# Substitutions in a nanobody designed against MinC

The target was the probable septum site-determining protein MinC from Pseudomonadota.

Target sequence: MSTGAPTSQKTALEFKSTSLTVPVLLLASNDISLIDQQLKEKVVQAPEFFKNSPLLIDLQKLNAQNLPIDFTEIVAIVRQHGFMPIGLRGGNEQQNGDALAMNLPQHSLHGSNVPLVNKAPAKTLPTPAPEEQKQTSQSIENKLVTQPIRSGQRVYAKGDLIVTATVSAGAEIMAEGNIHIYGSLRGRALAGVLGNVNSRIFCSDLQAELISIAGIYQLSDDLSKYPAHKPVQISLDNQTLIIKDI

Starting nanobody, numbered sequentially along the chain: EVQLVESGGGVVQPGGSLRLSCAASGFTLSKDNMYWYRQAAGIERELIASIFPLDITLYVDSVKGRFTISRDNSENTMYLQMNSLRAEDTGLYYCAKLTRIPGSPGLGVRPYFYWGQGTLVTVSS

Predicted structure:
Amino acid sequence: MSTGAPTSQKTALEFKSTSLTVPVLLLASNDISLIDQQLKEKVVQAPEFFKNSPLLIDLQKLNAQNLPIDFTEIVAIVRQHGFMPIGLRGGNEQQNGDALAMNLPQHSLHGSNVPLVNKAPAKTLPTPAPEEQKQTSQSIENKLVTQPIRSGQRVYAKGDLIVTATVSAGAEIMAEGNIHIYGSLRGRALAGVLGNVNSRIFCSDLQAELISIAGIYQLSDDLSKYPAHKPVQISLDNQTLIIKDI
Amino acid sequence: EVQLVESGGGVVQPGGSLRLSCAASGFTLSKDNMYWYRQAAGIERELIASIFPLDITLYVDSVKGRFTISRDNSENTMYLQMNSLRAEDTGLYYCAKLTRIPGSPGLGVRPYFYWGQGTLVTVSS
């Protein structure tokens, strides 16, 4: 192959200015489930267009109304739907700090430090199980899932199901026993699927499309009255689902 | 009054197909967990397929890919399409609805079901 010798005077890089038109996600509500559902609706209409699409997140309307929202959760949701967030506009000091910690650009305001101590100490959440109780009657096939469960994926356990990650919208998790989600539940969770009315669902952040215990269920519209980002336990009492703080 | 009436059973050769129906009355089938069970002679009833709200389905491994559970909400009827039938599929097939009896909490509480009378499927040459 013929090659020309490069001149020794060229630099390795240049800085140039350009303009790029990107979609802006302007949030008008702090209801995470509603945001997630409406993003899903938009993506379904044109999935290849939105895949890996850049997105600027704009929080001006929420902050003008003093409506709290967790920026890190919004970033997780938009990424889950295939967008690539490229920055934050109109954030408050906490949100700007969170964006900086996530390497997402913002206005040329002062850099702010967001402590990283709110992360779990390890990627594999240390759940050193206490000594397993010996049960001699029947083998129960409990299942542990440590990776995120994504849209279209299904997980089924004959015993209890323990998830130490996010369960995305459109994911389905099912257990004959209890379900524990140490993370956000945005998909569908069905405990006691063969009729065990004593089954419970525990989750760190209830934003589900559906929860069910032994065939009694609630959908996202019924669940929107419960605060997000709060650990809850879900049980069945006299054919009514009961959601309580943990 | 809850009633479940199965139909569509019969005699079929190995590799054949049957479609079972479960006509429901006294409740809205689409809003409930519904089940197909089968019972071979001398054996306890075994779960084979389930359909949950939003048409979420569950199959045991022995029928996955061969059987399809579905329902028609306008007819209040559940179906089981059985393809590639084998001799071990022979048995009495029941549809079932979960009974949610109000009661005291207790360890080892078994689920209660409303059962149909069953429809017999025989796979033989």
């Amino acid at each position: 192959m013929s090659t020309g010798a490069p001149t020794s005077q060229k630099t390795a890089l240049e800085f140039k200015s350009t303009s790029l038109t990107v979609p802006v996600l302007l949030l008008a509500s702090n209801d995470i489930s509603l945001i997630d559902q409406q993003l899903k609706e938009k993506v379904v209409q044109a999935p290849e267009f939105f895949k890996n699409s850049p997105l600027l997140i704009d929080l001006q309307k929420l902050n003008a109304q003093n409506l709290p929202i967790d920026f890190t959760e919004i970033v997780a949701i938009v990424r889950q739907h295939g967008f690539m967030p490229i920055g934050l506009r109109g954030g408050n000091e906490q949100q700007n700090g969170d964006a900086l910690a996530m390497n997402l650009p913002q206005h040329s305001l002062h850099g702010s430090n967001v402590p990283l101590v709110n992360k779990a100490p390890a990627k594999t959440l240390p759940t050193p199980a206490p000594e397993e109780q010996k049960q001699t009657s029947q083998s129960i096939e409990n299942k542990l899932v440590t990776q995120p469960i994504r849209s279209g994926q299904r997980v089924y356990a004959k015993g209890d199901l323990i998830v130490t990650a996010t369960v995305s919208a459109g994911a389905e998790i099912m257990a004959e026993g209890n379900i524990h989600i140490y993370g956000s539940l945005r998909g569908r969770a069905l405990a006691g699927v063969l009729g065990n009315v004593n089954s419970r669902i525990f989750c760190s952040d209830l934003q589900a499309e559906l929860i069910s215990i032994a065939g009694i269920y609630q959908l996202s519209d019924d669940l929107s009255k419960y605060p997000a980002h709060k650990p809850v336990q879900i049980s069945l009492d006299n054919q009514t689902l009961i959601i309580k703080d943990i | 009054e809850v009633q479940l009436v199965e139909s569509g059973g019969g005699v079929v050769q190995p590799g054949g197909s049957l479609r079972l129906s479960c006509a429901a009355s006294g409740f809205t089938l689409s809003k409930d967990n519904m089940y197909w069970y089968r019972q071979a002679a001398g054996i306890e009833r075994e779960l084979i397929a389930s359909i949950f709200p939003l048409d979420i389905t569950l199959y045991v491994d022995s029928v996955k890919g061969r059987f399809t559970i579905s329902r028609d909400n306008s007819e209040n009827t559940m179906y089981l399409q059985m393809n590639s039938l084998r001799a071990e599929d022979t048995g009495l097939y029941y549809c079932a609805k979960l009974t949610r009896i109000p009661g005291s909490p207790g360890l080892g509480v078994r689920p209660y079901f409303y059962w149909g009378q069953g429809t017999l499927v025989t796979v033989s040459s």

All structures were computed, and every effect on binding is a prediction rather than a measurement.

## Trial 1: L58A/V109G

L58A/V109G was predicted to bind far more weakly than the starting design, which remained the running best. Binder L58 in CDR2 had rested against target Y156, while binder V109 in CDR3 had only grazed target V197. The variant could not be placed reliably on MinC. Alanine may be too short to cover the aromatic ring, although this trial did not separate the substitutions.

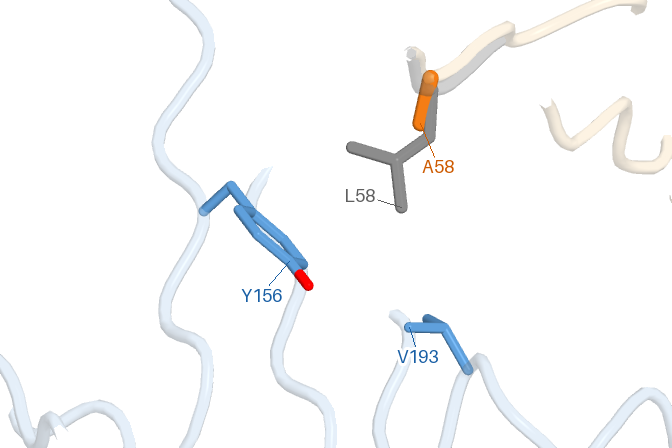
L58A overlaid on the earlier pose, with the old side chain gray, the new one orange and target Y156 and V193 blue. These views use one predicted model apiece and draw its polar contacts as dashes; only those that persist from model to model count as bonds in the text.

## Trial 2: Y35R/I56L

Computed binding went down sharply with Y35R/I56L, and the pair was dropped. Binder Y35 in CDR1 had hydrogen-bonded to the backbone of target V193 and leaned on target L194. Binder I56 in CDR2 had fitted against target E172, R188 and L190. No dependable binding arrangement emerged. Arginine replaces a ring with a flexible, charged chain and leucine moves a branch point, so either could have disturbed the fit.

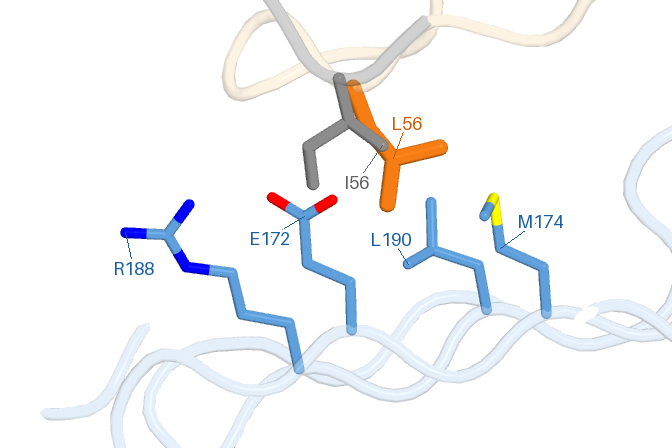
I56L overlaid on the earlier pose, beside target E172, M174, R188 and L190.

## Trial 3: D32N

D32N came out ahead in the prediction and became the running best. The substitution removed a negative charge from CDR1, and the nanobody adopted a different pose. Neither aspartate nor asparagine made a lasting contact with MinC, so direct contacts did not explain the gain.

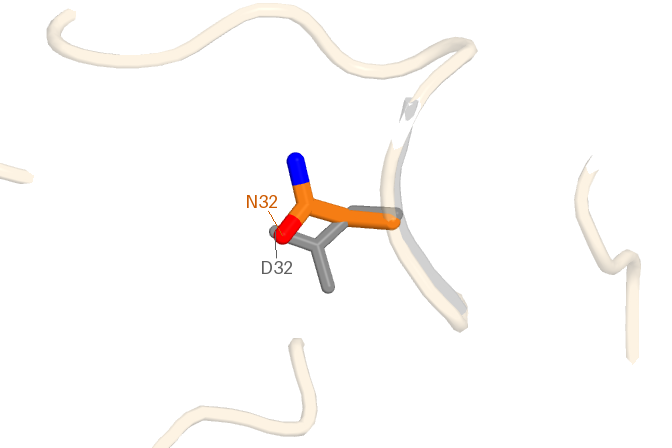
D32N with the old binder overlaid on the new pose and no target residue near enough to draw.

## Trial 4: I101Y

Adding I101Y to the D32N design made predicted binding much weaker, and it was not kept. Binder I101 in CDR3 had lain against target D70, whereas the variant's position on MinC was uncertain. A larger, hydroxyl-bearing ring may have fitted poorly there or altered the loop.

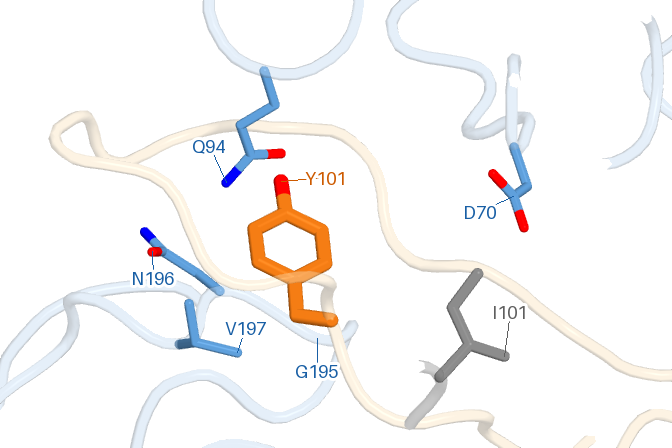
I101Y overlaid on the earlier pose, near target D70, Q94 and G195 to V197.

## Trial 5: R110G

R110G was predicted to impair binding severely, so the arginine stayed. Binder R110 in CDR3 had only brushed target D98, yet the variant had no reliable placement. So marginal a contact did not account for the loss. Removing the charge or making the loop more flexible may have mattered more.

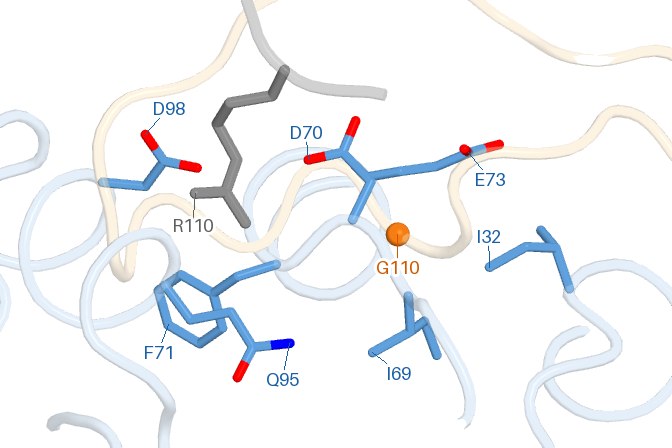
R110G overlaid on the earlier pose, with target residues including D70, Q95 and D98.

## Trial 6: Y35W

With Y35W, the design fell far behind the running best in the prediction. Binder Y35 had combined a hydrogen bond to the target V193 backbone with packing against target L194, and no trustworthy contacts could be assigned to its replacement. Tryptophan is bulkier and lacks the hydroxyl, which suggested that aromatic character alone was not enough.

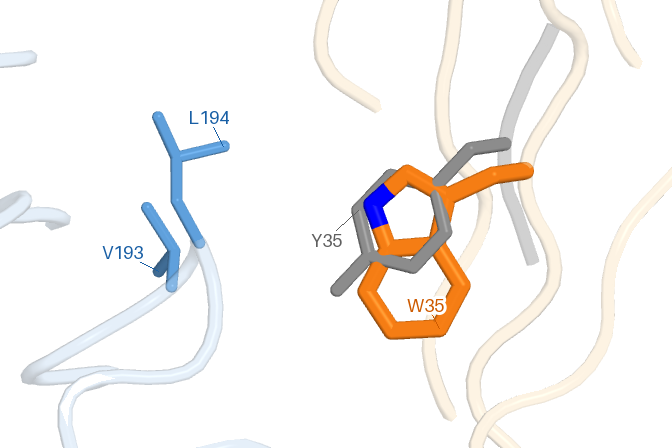
Y35W beside target V193 and L194.

## Trial 7: I56W

I56W lowered computed binding greatly and was set aside. In the running best, binder I56 sat among target E172, M174, R188 and L190, where a compact aliphatic group can meet both hydrophobic residues and the carbon stems of charged ones. The variant found no well-defined pose, plausibly because the indole was too large for that space.

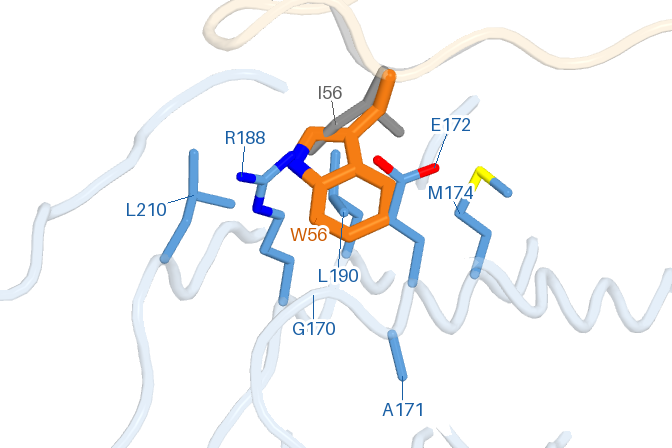
I56W overlaid on the earlier pose, with target residues including E172, M174, R188 and L190.

## Trial 8: P111Y

The P111Y variant was predicted to bind much more weakly than the running best. Binder P111 in CDR3 had lain against target G195, where the absence of a side chain allows a close approach. The modelled complex became unreliable. Tyrosine may have crowded this spot or released the backbone restraint that proline supplied.

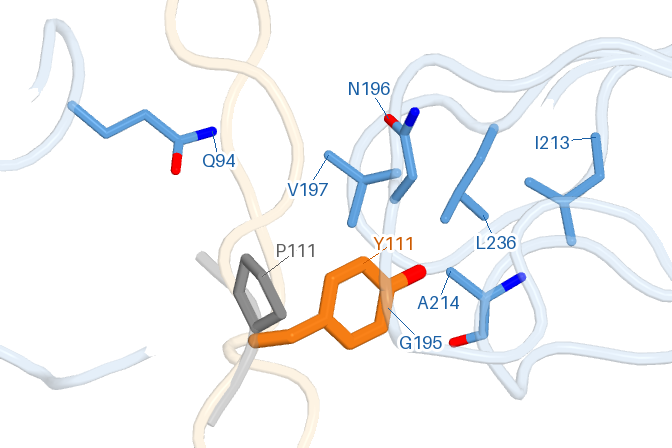
P111Y overlaid on the earlier pose, with target residues including G195, V197 and A214.

## Trial 9: L58G

Predicted binding was far weaker with L58G, and leucine was retained. Binder L58 had covered target Y156 and M174, but the variant could not be positioned with confidence. Glycine offers no side chain to this hydrophobic patch and may also loosen CDR2. The result supported, without proving, a role for L58A in the loss in trial 1.

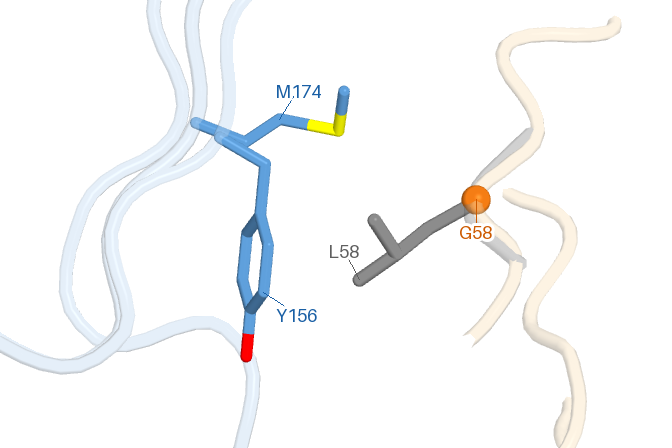
L58G overlaid on the earlier pose, beside target Y156 and M174.

## Trial 10: I56F/I101Y

I56F/I101Y came out far behind the running best in the prediction. Binder I56 had contacted target E172, M174, R188 and L190, and binder I101 had met target D70. The new contacts could not be established. Because I101Y alone had already caused a large predicted loss, this trial could not show whether phenylalanine was tolerated at position 56.

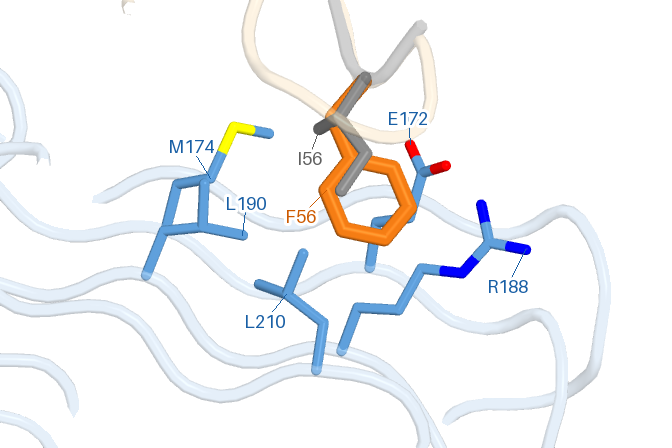
I56F overlaid on the earlier pose, among target E172, M174, R188, L190 and L210.

## Trial 11: Y35H

Computed binding dropped steeply with Y35H, leaving the running best unchanged. The variant had no dependable pose. Histidine can form hydrogen bonds, but it is shorter and more polar than tyrosine and may not reach the target V193 backbone while covering target L194. Together with Y35W, this pointed to a need for tyrosine's particular geometry.

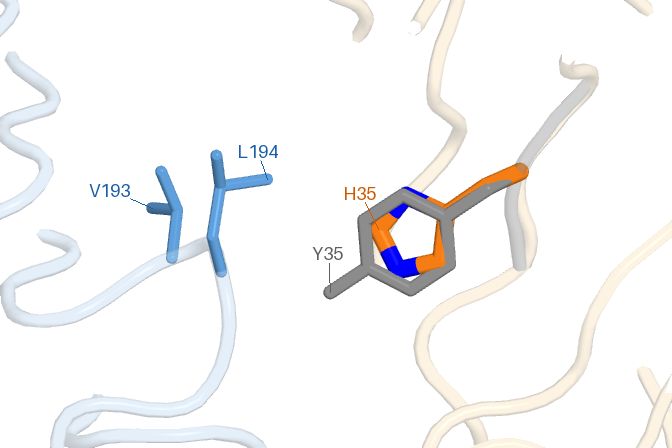
Y35H overlaid on the earlier pose, beside target V193 and L194.

## Trial 12: L58A/R110P

L58A/R110P was predicted to impair binding heavily, and neither substitution was kept. Binder L58 had packed against target Y156 and M174, and binder R110 had skimmed target D98. How the variant would sit was unclear. Alanine removes hydrophobic surface, while proline removes a charge and constrains the backbone. Both positions had been sensitive to glycine, so either change could have been responsible.

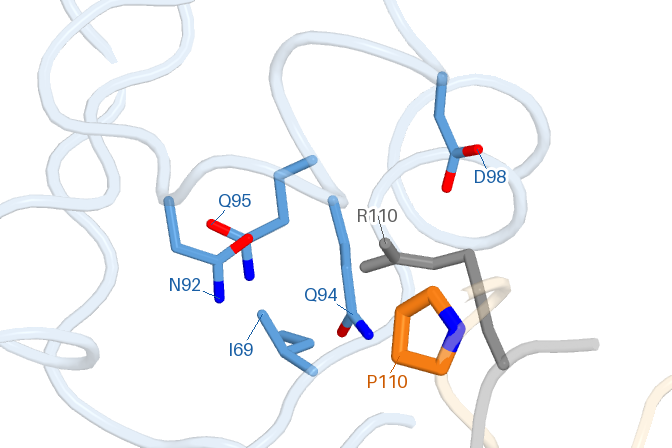
R110P overlaid on the earlier pose, near target I69, N92, Q94, Q95 and D98.

## Trial 13: N33F

The N33F variant was predicted to bind more tightly, making D32N/N33F the running best. Binder N33 in CDR1 had made only glancing contact with target V193 and G215. Phenylalanine settled against target L190 and G215, and the pose changed. The ring probably covered nonpolar surface that the small, polar asparagine had left unused.

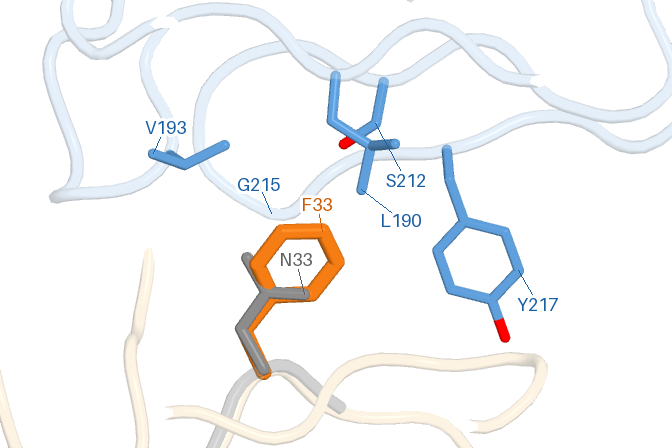
N33F with the old binder overlaid on the new pose, near target L190, V193, S212, G215 and Y217.

## Trial 14: V109G

V109G left predicted binding about the same and was not carried forward. At binder position 109, valine and glycine alike only grazed target V197, although the pose differed. The side chain appeared to contribute little. This pointed further toward L58A as the cause of the loss in trial 1, with the caveat that the background had since changed.

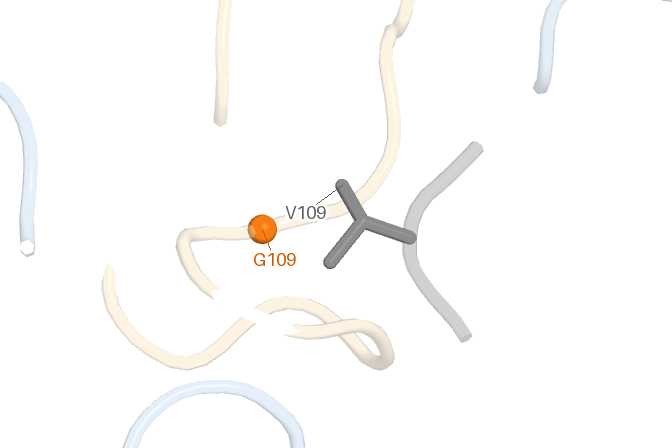
V109G with the old binder overlaid on the new pose and no target residue near enough to draw.

## Trial 15: F33Y/S104P

Computed binding went up with F33Y/S104P, and both substitutions entered the running best. Binder Y33 kept the contacts with target L190 and G215, added target V193 and A214, and hydrogen-bonded to target S212. In CDR3, binder S104 had made no persistent contact, whereas P104 lay against target F49 and F50. The pose shifted, and binder R100 gained packing against target G215 and hydrogen bonds to target Q239 and the target A214 backbone.

Tyrosine plausibly suited a nonpolar patch with a serine at its edge, and proline rings often pack well against aromatic ones. Neither substitution was tested alone, so the gain could not be assigned to either.

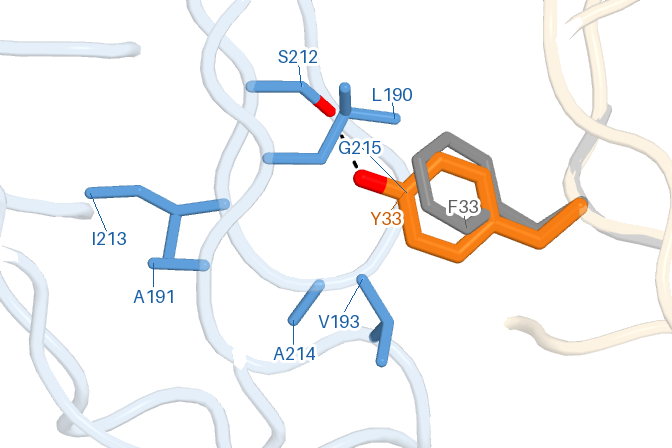
F33Y with the old binder overlaid on the new pose, near target residues including L190, V193, S212, A214 and G215.

## The best design and what the predictions favor

The best design overall carried D32N/N33Y/S104P and was predicted to bind far more tightly than the starting nanobody, with a confidently modelled interface.

Final sequence: EVQLVESGGGVVQPGGSLRLSCAASGFTLSKNYMYWYRQAAGIERELIASIFPLDITLYVDSVKGRFTISRDNSENTMYLQMNSLRAEDTGLYYCAKLTRIPGPPGLGVRPYFYWGQGTLVTVSS

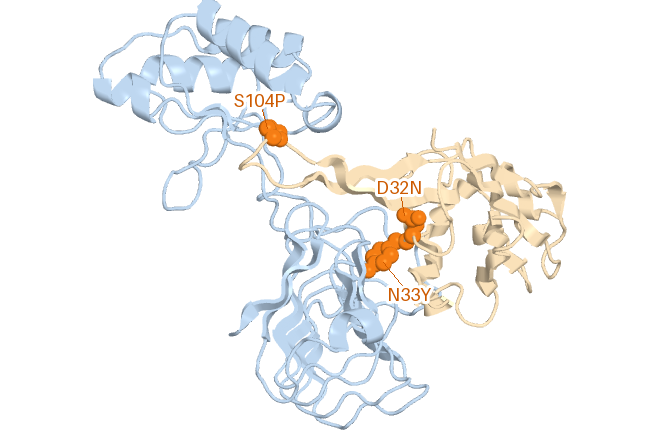
The final complex, with MinC pale blue, the nanobody pale orange and the side chains that differ from the start as orange spheres.

The predictions favor a binder that covers the nonpolar surface of MinC's strands and adjoining loops with closely fitting side chains. In CDR1, this means an aromatic ring at position 33 against target L190 and G215, with tyrosine also reaching target S212, and a tyrosine at 35 for target V193 and L194. Asparagine is preferred to aspartate at 32, for reasons the contacts did not reveal. In CDR2, medium-sized aliphatic residues are favored, with I56 among target E172, M174, R188 and L190, and L58 on target Y156. Binder F52, P53 and L54 extended this surface but were not varied.

In the final model, binder I101, P104 and L107 in CDR3 gathered around the helical target residues E48 to F50. Binder R110 hydrogen-bonded to the backbone of target E48, F49 and K51, binder R100 engaged target A214 and Q239, and binder P111 lay against target G195 and V197. This loop thus appears to need nonpolar side chains for packing and arginines for hydrogen bonds, although its partners varied between poses and position 109 tolerated glycine.

The predictions argue against replacing binder Y35, removing the side chain of L58 or R110, or placing a large aromatic residue at 56, 101 or 111. An added ring was favored at position 33, where a small polar residue had scarcely reached a nonpolar surface, and disfavored where it was tried in place of a side chain that already packed against the target.